Scientist: The target is a bacterial DUF433 domain-containing protein: MELSHIPHEQSIIHKTPGICGGYACIRNTRIPVWTLVALRKQGATEQELLKNYPDLSLDDLTTVWGYYYNNKSEIDRAITEMDN

The starting binder is this nanobody: QVQLQESGGGLVQPGGSLRLSCAASGFYISFFNHYWVRQAPEKGLEWVSTIRLLSGRTYYKDSVKGRFTVSRDNAKNTLYLQMNSLKPEDAAQYYCARDNFERINVDDLFYRGQGTQVTVSS

Backbone model:
């Protein structure tokens, strides 16, 4: 059953060939999920993330964390592969 | 607002050295990959080096490997390019650049400063 909260769909994670190397990004940006997760794991606060990525909202970050918990292996691999 | 300002260019003889600086403001340099790129007259932008955001791992164009070293000082929010054994073919306007993580359909994929000129003459 779909919710009627259409604005949350604008934060949907996308994998677009040729963009972010095909890795998961926040819908209409080039910001990779793996980058945000990696910075968060290193101690970046949500306020610091929003300051450095001003196109993001708290709702976007919530979507990113949810995506990570459901796709941990994918994102952990991306962190290793893309930071080389 | 995102700002990058390069400095440290100048005139050197072949075999000489220069150290370029890139002062960043409006963001933490440790949150983004950074690049040094250069442009000689009548040429396009040419990639020189990369420093990765997490590991700080560095990569170099083959022709500068062993002569150039990219580094960063996160506390000063500043990137550096140490250039040794300079050759005439290294003469160019040098820019530091950061990924532009804006919307997918923007044409400009990088923020960069105004650059600093490196001239190598015998």

How does it sit?

Colleague: Every structure and outcome here is a model's prediction, plausible but unmeasured. Numbering is sequential along each chain, with no antibody scheme.

In the binder's CDR1 loop, Phe31 nestles among target helix residues, while Tyr28 and Phe32 lean on target Asn52. CDR2 meets target Trp34 and Ala38 and hydrogen-bonds to the target's last residues, Asp83 and Asn84. CDR3 follows the target loop around Asn28 and Arg30. This design is our reference until a mutant improves on it.

Scientist: What does Arg103His do in CDR3?

Colleague: Predicted affinity is about the same, so the reference stays. Arginine touches and hydrogen-bonds to target Asn28, whereas histidine bonds through its backbone to target Arg30. The arginine's contact seems dispensable.

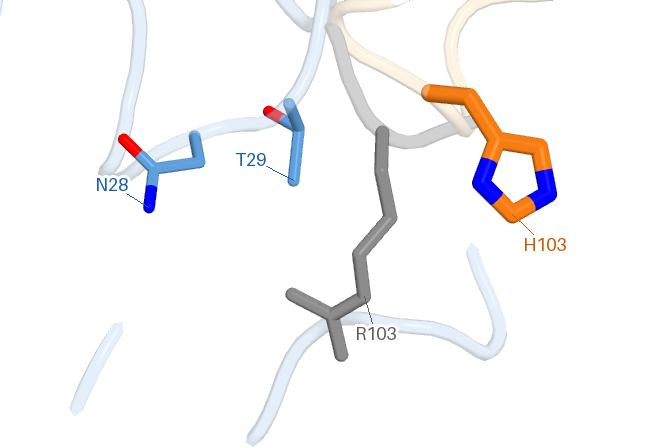
Arg103His near target Asn28 and Thr29, with the old side chain gray, the new one orange and target residues blue. In every panel, a dashed line is a polar contact in that particular model; the description keeps to bonds found in a majority of the models.

Scientist: And Phe31His in CDR1?

Colleague: That mutant is far less likely to bind, by the model. Phenylalanine lies against target Leu39, Ala44, Glu48, Leu49 and Asn52, with a backbone hydrogen bond to Tyr53. With histidine, no reliable arrangement emerges. A smaller, polar ring probably suits this largely greasy patch poorly.

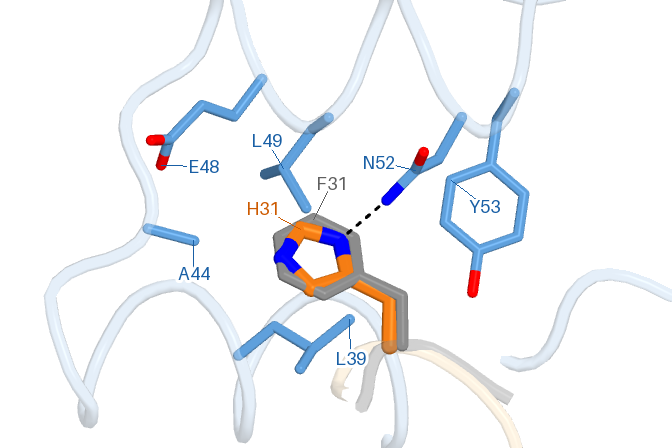
Phe31His amid target Leu39, Ala44, Leu49 and Asn52.

Scientist: What about Phe32Arg in CDR1 together with Leu54Tyr in CDR2?

Colleague: Predicted affinity is much lower. Phe32 rests on target Asn52 and Tyr53, and Leu54 on target Ala38 and Asp83, but the mutant cannot be placed with confidence. Either the new charge or the bulkier ring could disturb the packing; the pair doesn't separate them.

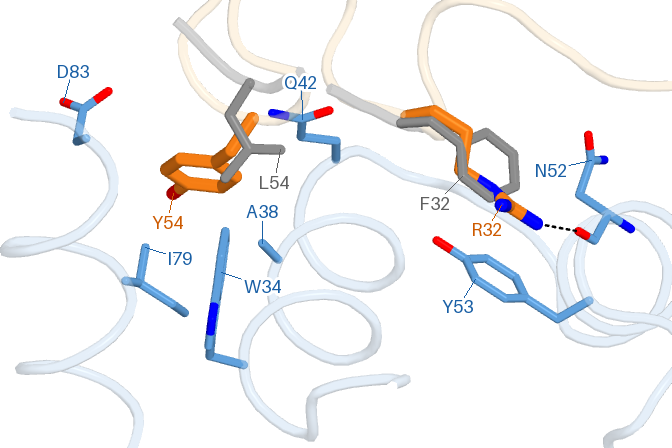
Phe32Arg and Leu54Tyr with target Ala38, Asn52, Tyr53 and Asp83.

Scientist: And Leu54Arg alone?

Colleague: The modelled interaction gets far weaker. Leucine fits against target Ala38 and Asp83, its backbone bonding to the latter, while arginine leaves the docking uncertain. Despite the nearby acid, this spot appears to prefer a compact hydrophobic group to a long, charged one.

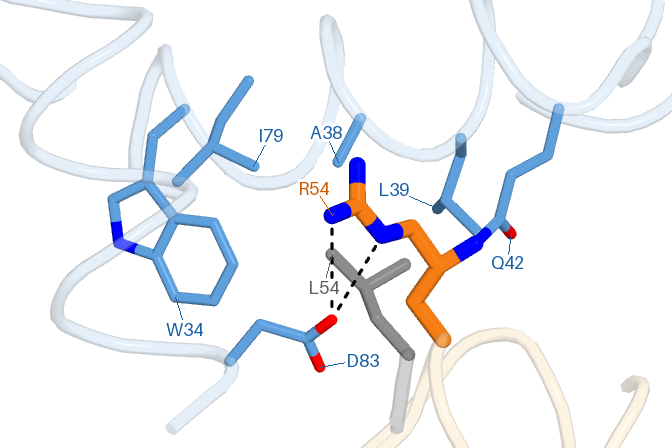
Leu54Arg beside target Trp34, Ala38 and Asp83.

Scientist: Next door, how does Ser55Asp fare?

Colleague: By the model, it is much less likely to bind. Serine uses both its hydroxyl and its backbone to hydrogen-bond with target Asp83. The mutant has no dependable placement, plausibly because aspartate removes a hydrogen-bond donor and sets one negative charge against another.

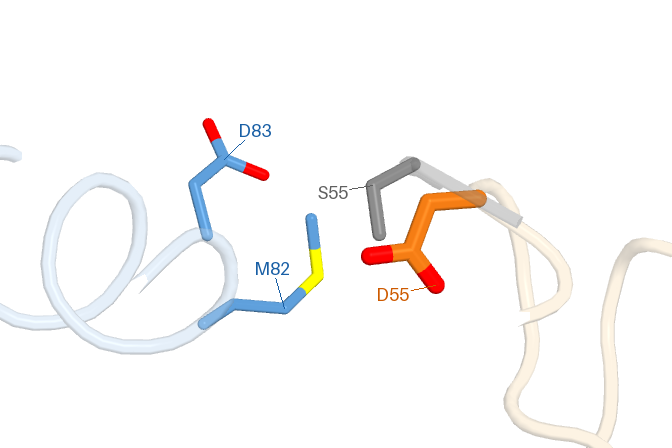
Ser55Asp next to target Met82 and Asp83.

Scientist: What happens with Arg52Lys, also in CDR2?

Colleague: Predicted affinity is higher, and this mutant becomes the reference. Both side chains touch target Asp83, but the hydrogen bond moves from the target's backbone at Asn84 to its backbone at Met82. Binder Arg57 also gains a bond to target Asn84. The shorter lysine may fit this helix end better while keeping the positive charge.

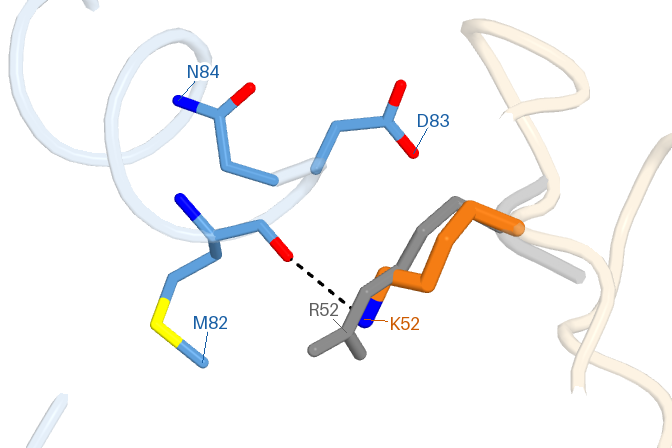
Arg52Lys alongside target Met82, Asp83 and Asn84.

Scientist: Does Val106Pro in CDR3 change anything?

Colleague: The modelled interaction holds about level, so valine stays. It only grazes target Arg30, and proline makes no lasting contact. Binder residues 103 and 104 lose backbone hydrogen bonds to the target's Asn28 and Arg30 loop; the contacts don't explain why that costs so little.

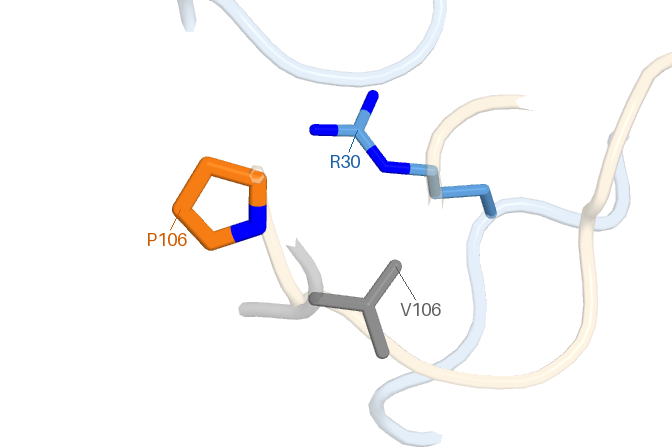
Val106Pro near target Arg30.

Scientist: Back in CDR2, what about Leu54Ile?

Colleague: The modelled interaction gets stronger, and the swap joins Lys52 in the reference. Isoleucine keeps leucine's contacts and also reaches target Leu39 and Gln42, while binder Phe31 gains packing against target Tyr53. Branching closer to the backbone seems to match the helix surface better, without arginine's length or charge.

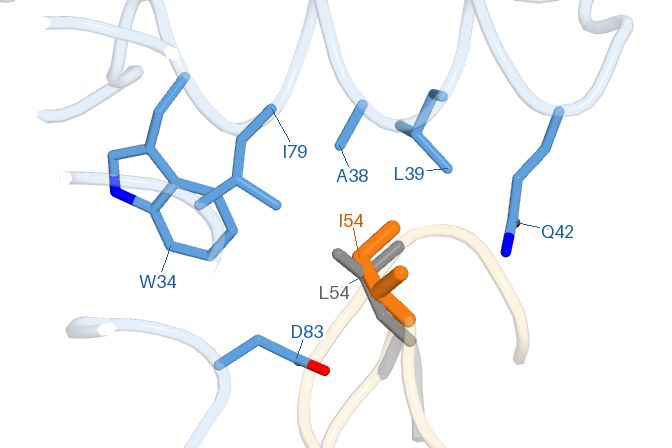
Leu54Ile with target Ala38, Leu39, Gln42 and Asp83.

Scientist: How about Tyr28Ser in CDR1?

Colleague: Predicted affinity is lower, so tyrosine stays. The backbone hydrogen bond to target Asn52 survives, but the ring's packing against target Glu48 and Asn52 goes. Either that loss or something about serine itself, such as its polarity, could be responsible.

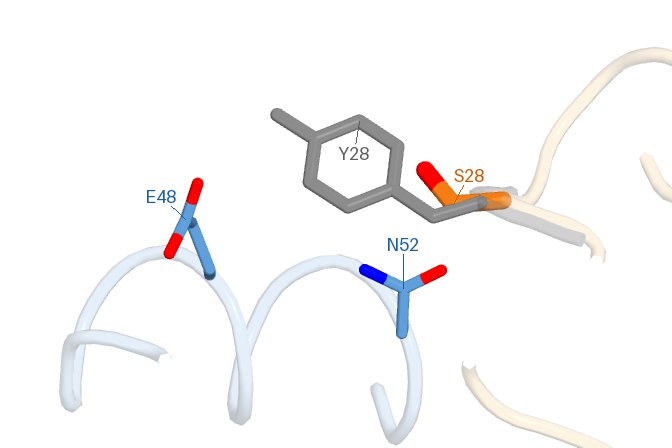
Tyr28Ser beside target Glu48 and Asn52.

Scientist: And Ser55Thr in CDR2?

Colleague: It is less likely to bind, by the model. Threonine presses against target Asp83 and still hydrogen-bonds to it, but loses serine's bond to that residue's backbone. The extra methyl may turn the hydroxyl away. Taken with aspartate, this suggests a need for a small hydrogen-bond donor.

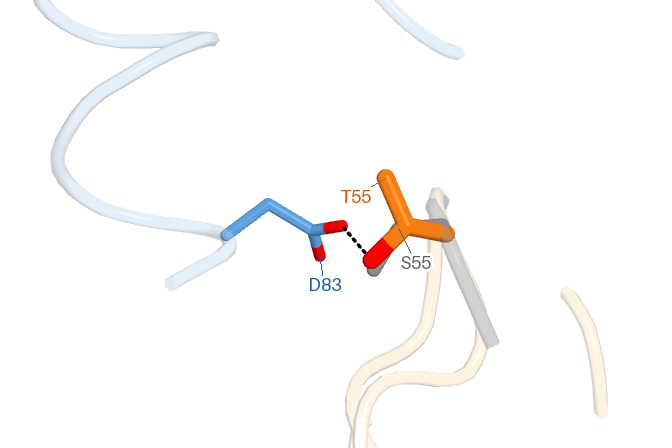
Ser55Thr next to target Asp83.

Scientist: What comes of pairing Arg57Lys in CDR2 with Ile104Thr in CDR3?

Colleague: Predicted affinity hardly moves, and neither swap is kept. Arginine's hydrogen bond to target Asn84 fades to a light touch. Isoleucine's packing on target Ile19 and backbone bond with Asn28 give way to a brush with Arg30. These contacts appear replaceable, though the swaps' separate effects are unknown.

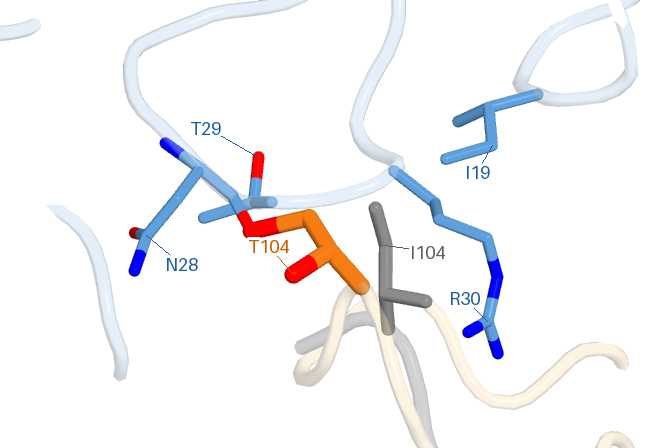
Ile104Thr near target Ile19, Asn28 and Arg30.

Scientist: And Ile104Arg by itself?

Colleague: By the model, it is about as likely to bind, so isoleucine remains. Arginine retains the contacts with target Ile19 and Asn28 and adds hydrogen bonds to target His14, Thr16 and the Arg27 backbone. The cost of ordering a flexible side chain and stripping away its water may cancel that gain.

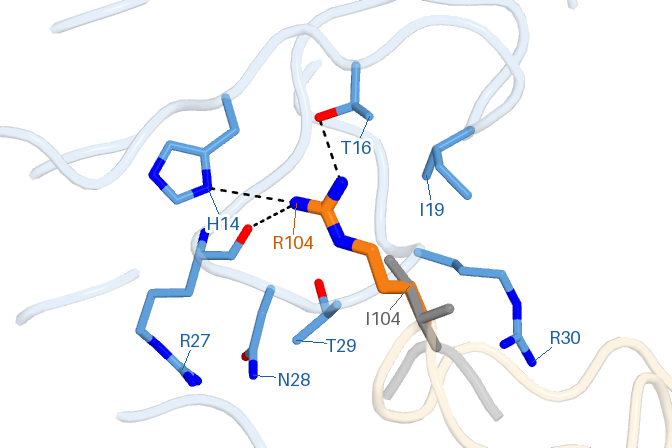
Ile104Arg among target His14, Thr16, Ile19, Arg27 and Asn28.

Scientist: What do Glu102Ser and Leu109Arg do together in CDR3?

Colleague: Predicted affinity is higher, and both enter the reference. Glutamate shares a backbone hydrogen bond with target Arg30 but sits near the negative target Asp55. Serine only skims those residues and target Thr29. Meanwhile, position 109 trades leucine's packing on target Arg30 for a positive charge beside it, which looks unfavorable. Relief of the repulsion between acids is a plausible explanation, but neither swap can be credited alone.

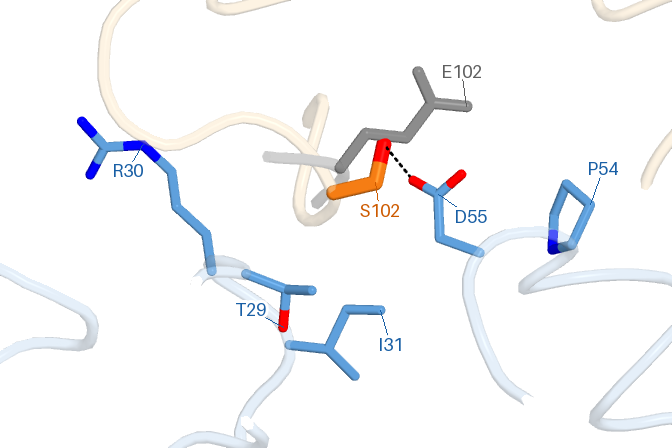
Glu102Ser near target Thr29, Arg30 and Asp55.

Scientist: How about Phe32Leu in CDR1 with Tyr59Thr in CDR2?

Colleague: The modelled interaction gets much weaker. Phenylalanine lies against target Asn52 and Tyr53, whereas leucine scarcely reaches Tyr53. Threonine loses tyrosine's contact with target Asn84, and binder Phe31 also stops packing against target Tyr53. Removing the rings probably loosens both patches, though either swap might dominate.

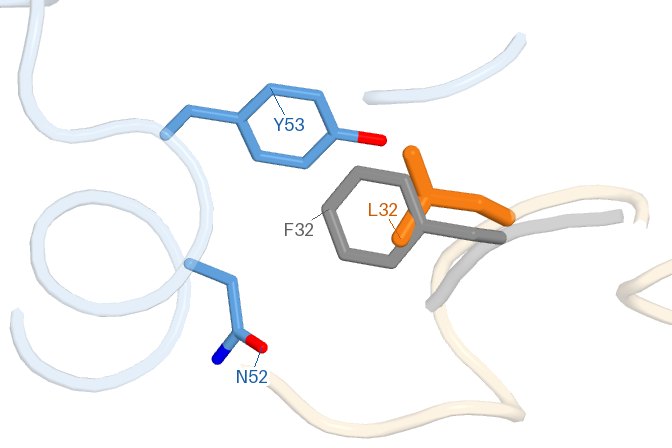
Phe32Leu beside target Asn52 and Tyr53.

Scientist: What does Tyr28Ala do in CDR1?

Colleague: Predicted affinity is essentially unchanged, and the reference keeps tyrosine. Like serine, alanine loses the ring's packing and retains the backbone bond to target Asn52. Here binder Ile54 also gains a backbone bond to target Gln42. The ring therefore seems optional. That new bond, alanine's nonpolar character or the changed reference might explain the difference from serine.

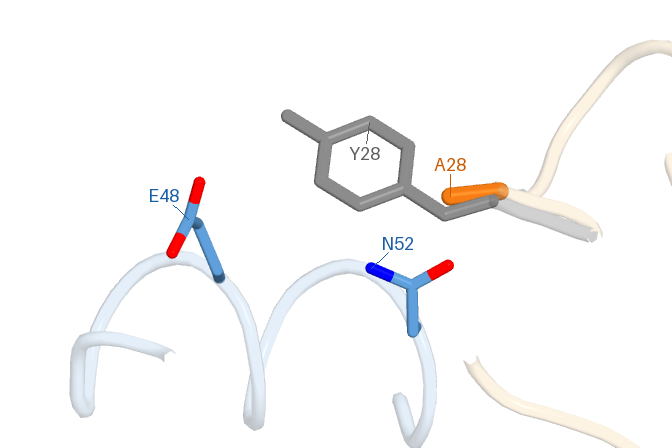
Tyr28Ala with target Glu48 and Asn52.

Scientist: And Phe101Leu in CDR3?

Colleague: This mutant is more likely to bind, by the model, and becomes the reference. Phenylalanine touches target Arg30, Ile31, Pro32 and Tyr53. Leucine keeps only Arg30 and Ile31 but adds a backbone-to-backbone hydrogen bond with Arg30, while binder Arg103 loses its backbone bond there. A smaller side chain may let CDR3 settle more comfortably along the target loop.

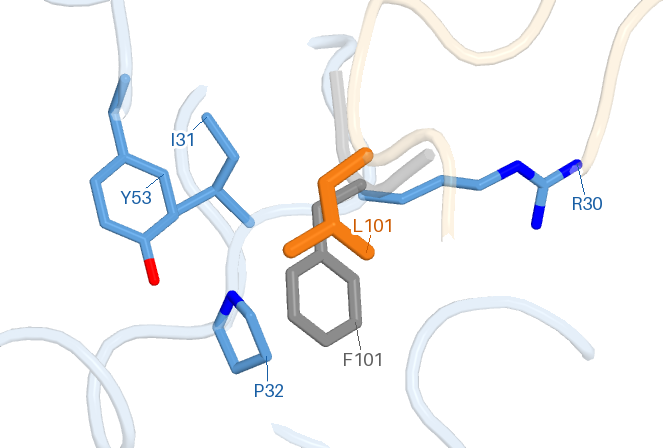
Phe101Leu among target Arg30, Ile31, Pro32 and Tyr53.

Scientist: What about Lys52Tyr in CDR2?

Colleague: Predicted affinity is lower, so lysine stays. Tyrosine rests on target Asp83 and Asn84 but lacks the hydrogen bond to the Met82 backbone, and binder Arg57 loses its bond to target Asn84. A neutral ring apparently cannot replace a well-placed amine at this acidic end of the target.

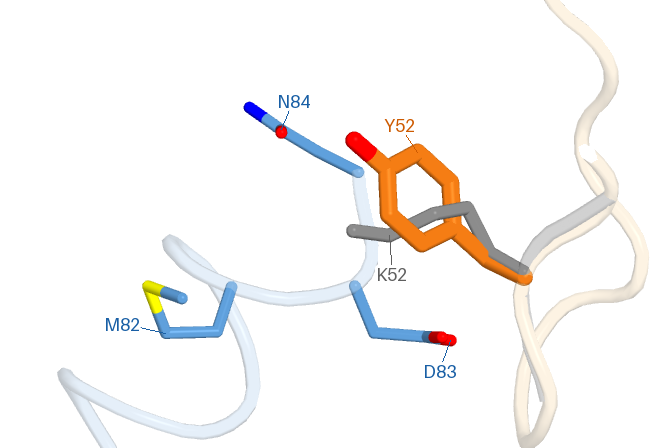
Lys52Tyr alongside target Met82, Asp83 and Asn84.

Scientist: Which design is best overall?

Colleague: The one carrying Arg52Lys, Leu54Ile, Phe101Leu, Glu102Ser and Leu109Arg. Its predicted affinity is far higher than the starting design's, and its interface is modelled with confidence. Its sequence is: QVQLQESGGGLVQPGGSLRLSCAASGFYISFFNHYWVRQAPEKGLEWVSTIKLISGRTYYKDSVKGRFTVSRDNAKNTLYLQMNSLKPEDAAQYYCARDNLSRINVDDRFYRGQGTQVTVSS

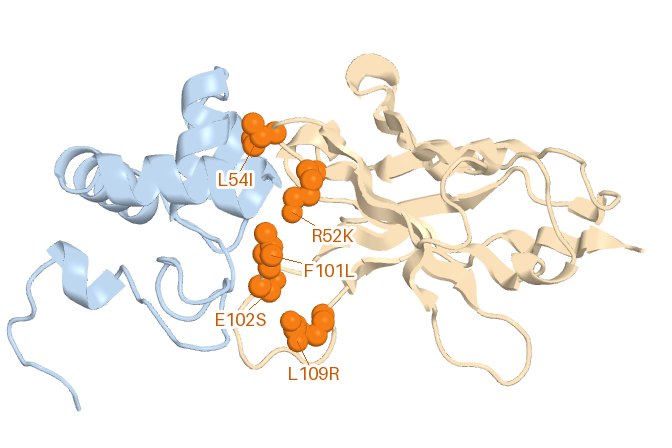
The whole final complex, with the target pale blue, the binder pale orange and side chains that differ from the start as orange spheres.

Scientist: So what does this target want from a binder?

Colleague: In CDR1, the predictions favor hydrophobic Phe31 against target Leu39 and Leu49. In CDR2, they favor Ile54 against the helix bearing target Ala38, with Lys52 and a small Ser55 donating hydrogen bonds to target Met82 and Asp83. They also support keeping the binder's aromatic Phe32 and Tyr59, though that evidence comes from paired swaps.

In CDR3, they favor Leu101 and the combination of Ser102 and Arg109. In the final design, the backbones of binder residues 101 and 102 both bond to target Arg30, and the serine bonds to target Asp55. Binder positions 103, 104 and 106 tolerate the swaps tried, while position 28 accepts alanine but fares worse with serine.

The predictions argue against a polar ring at binder position 31, tyrosine at 52, a long charged side chain at 54, and an acidic or branched one at 55.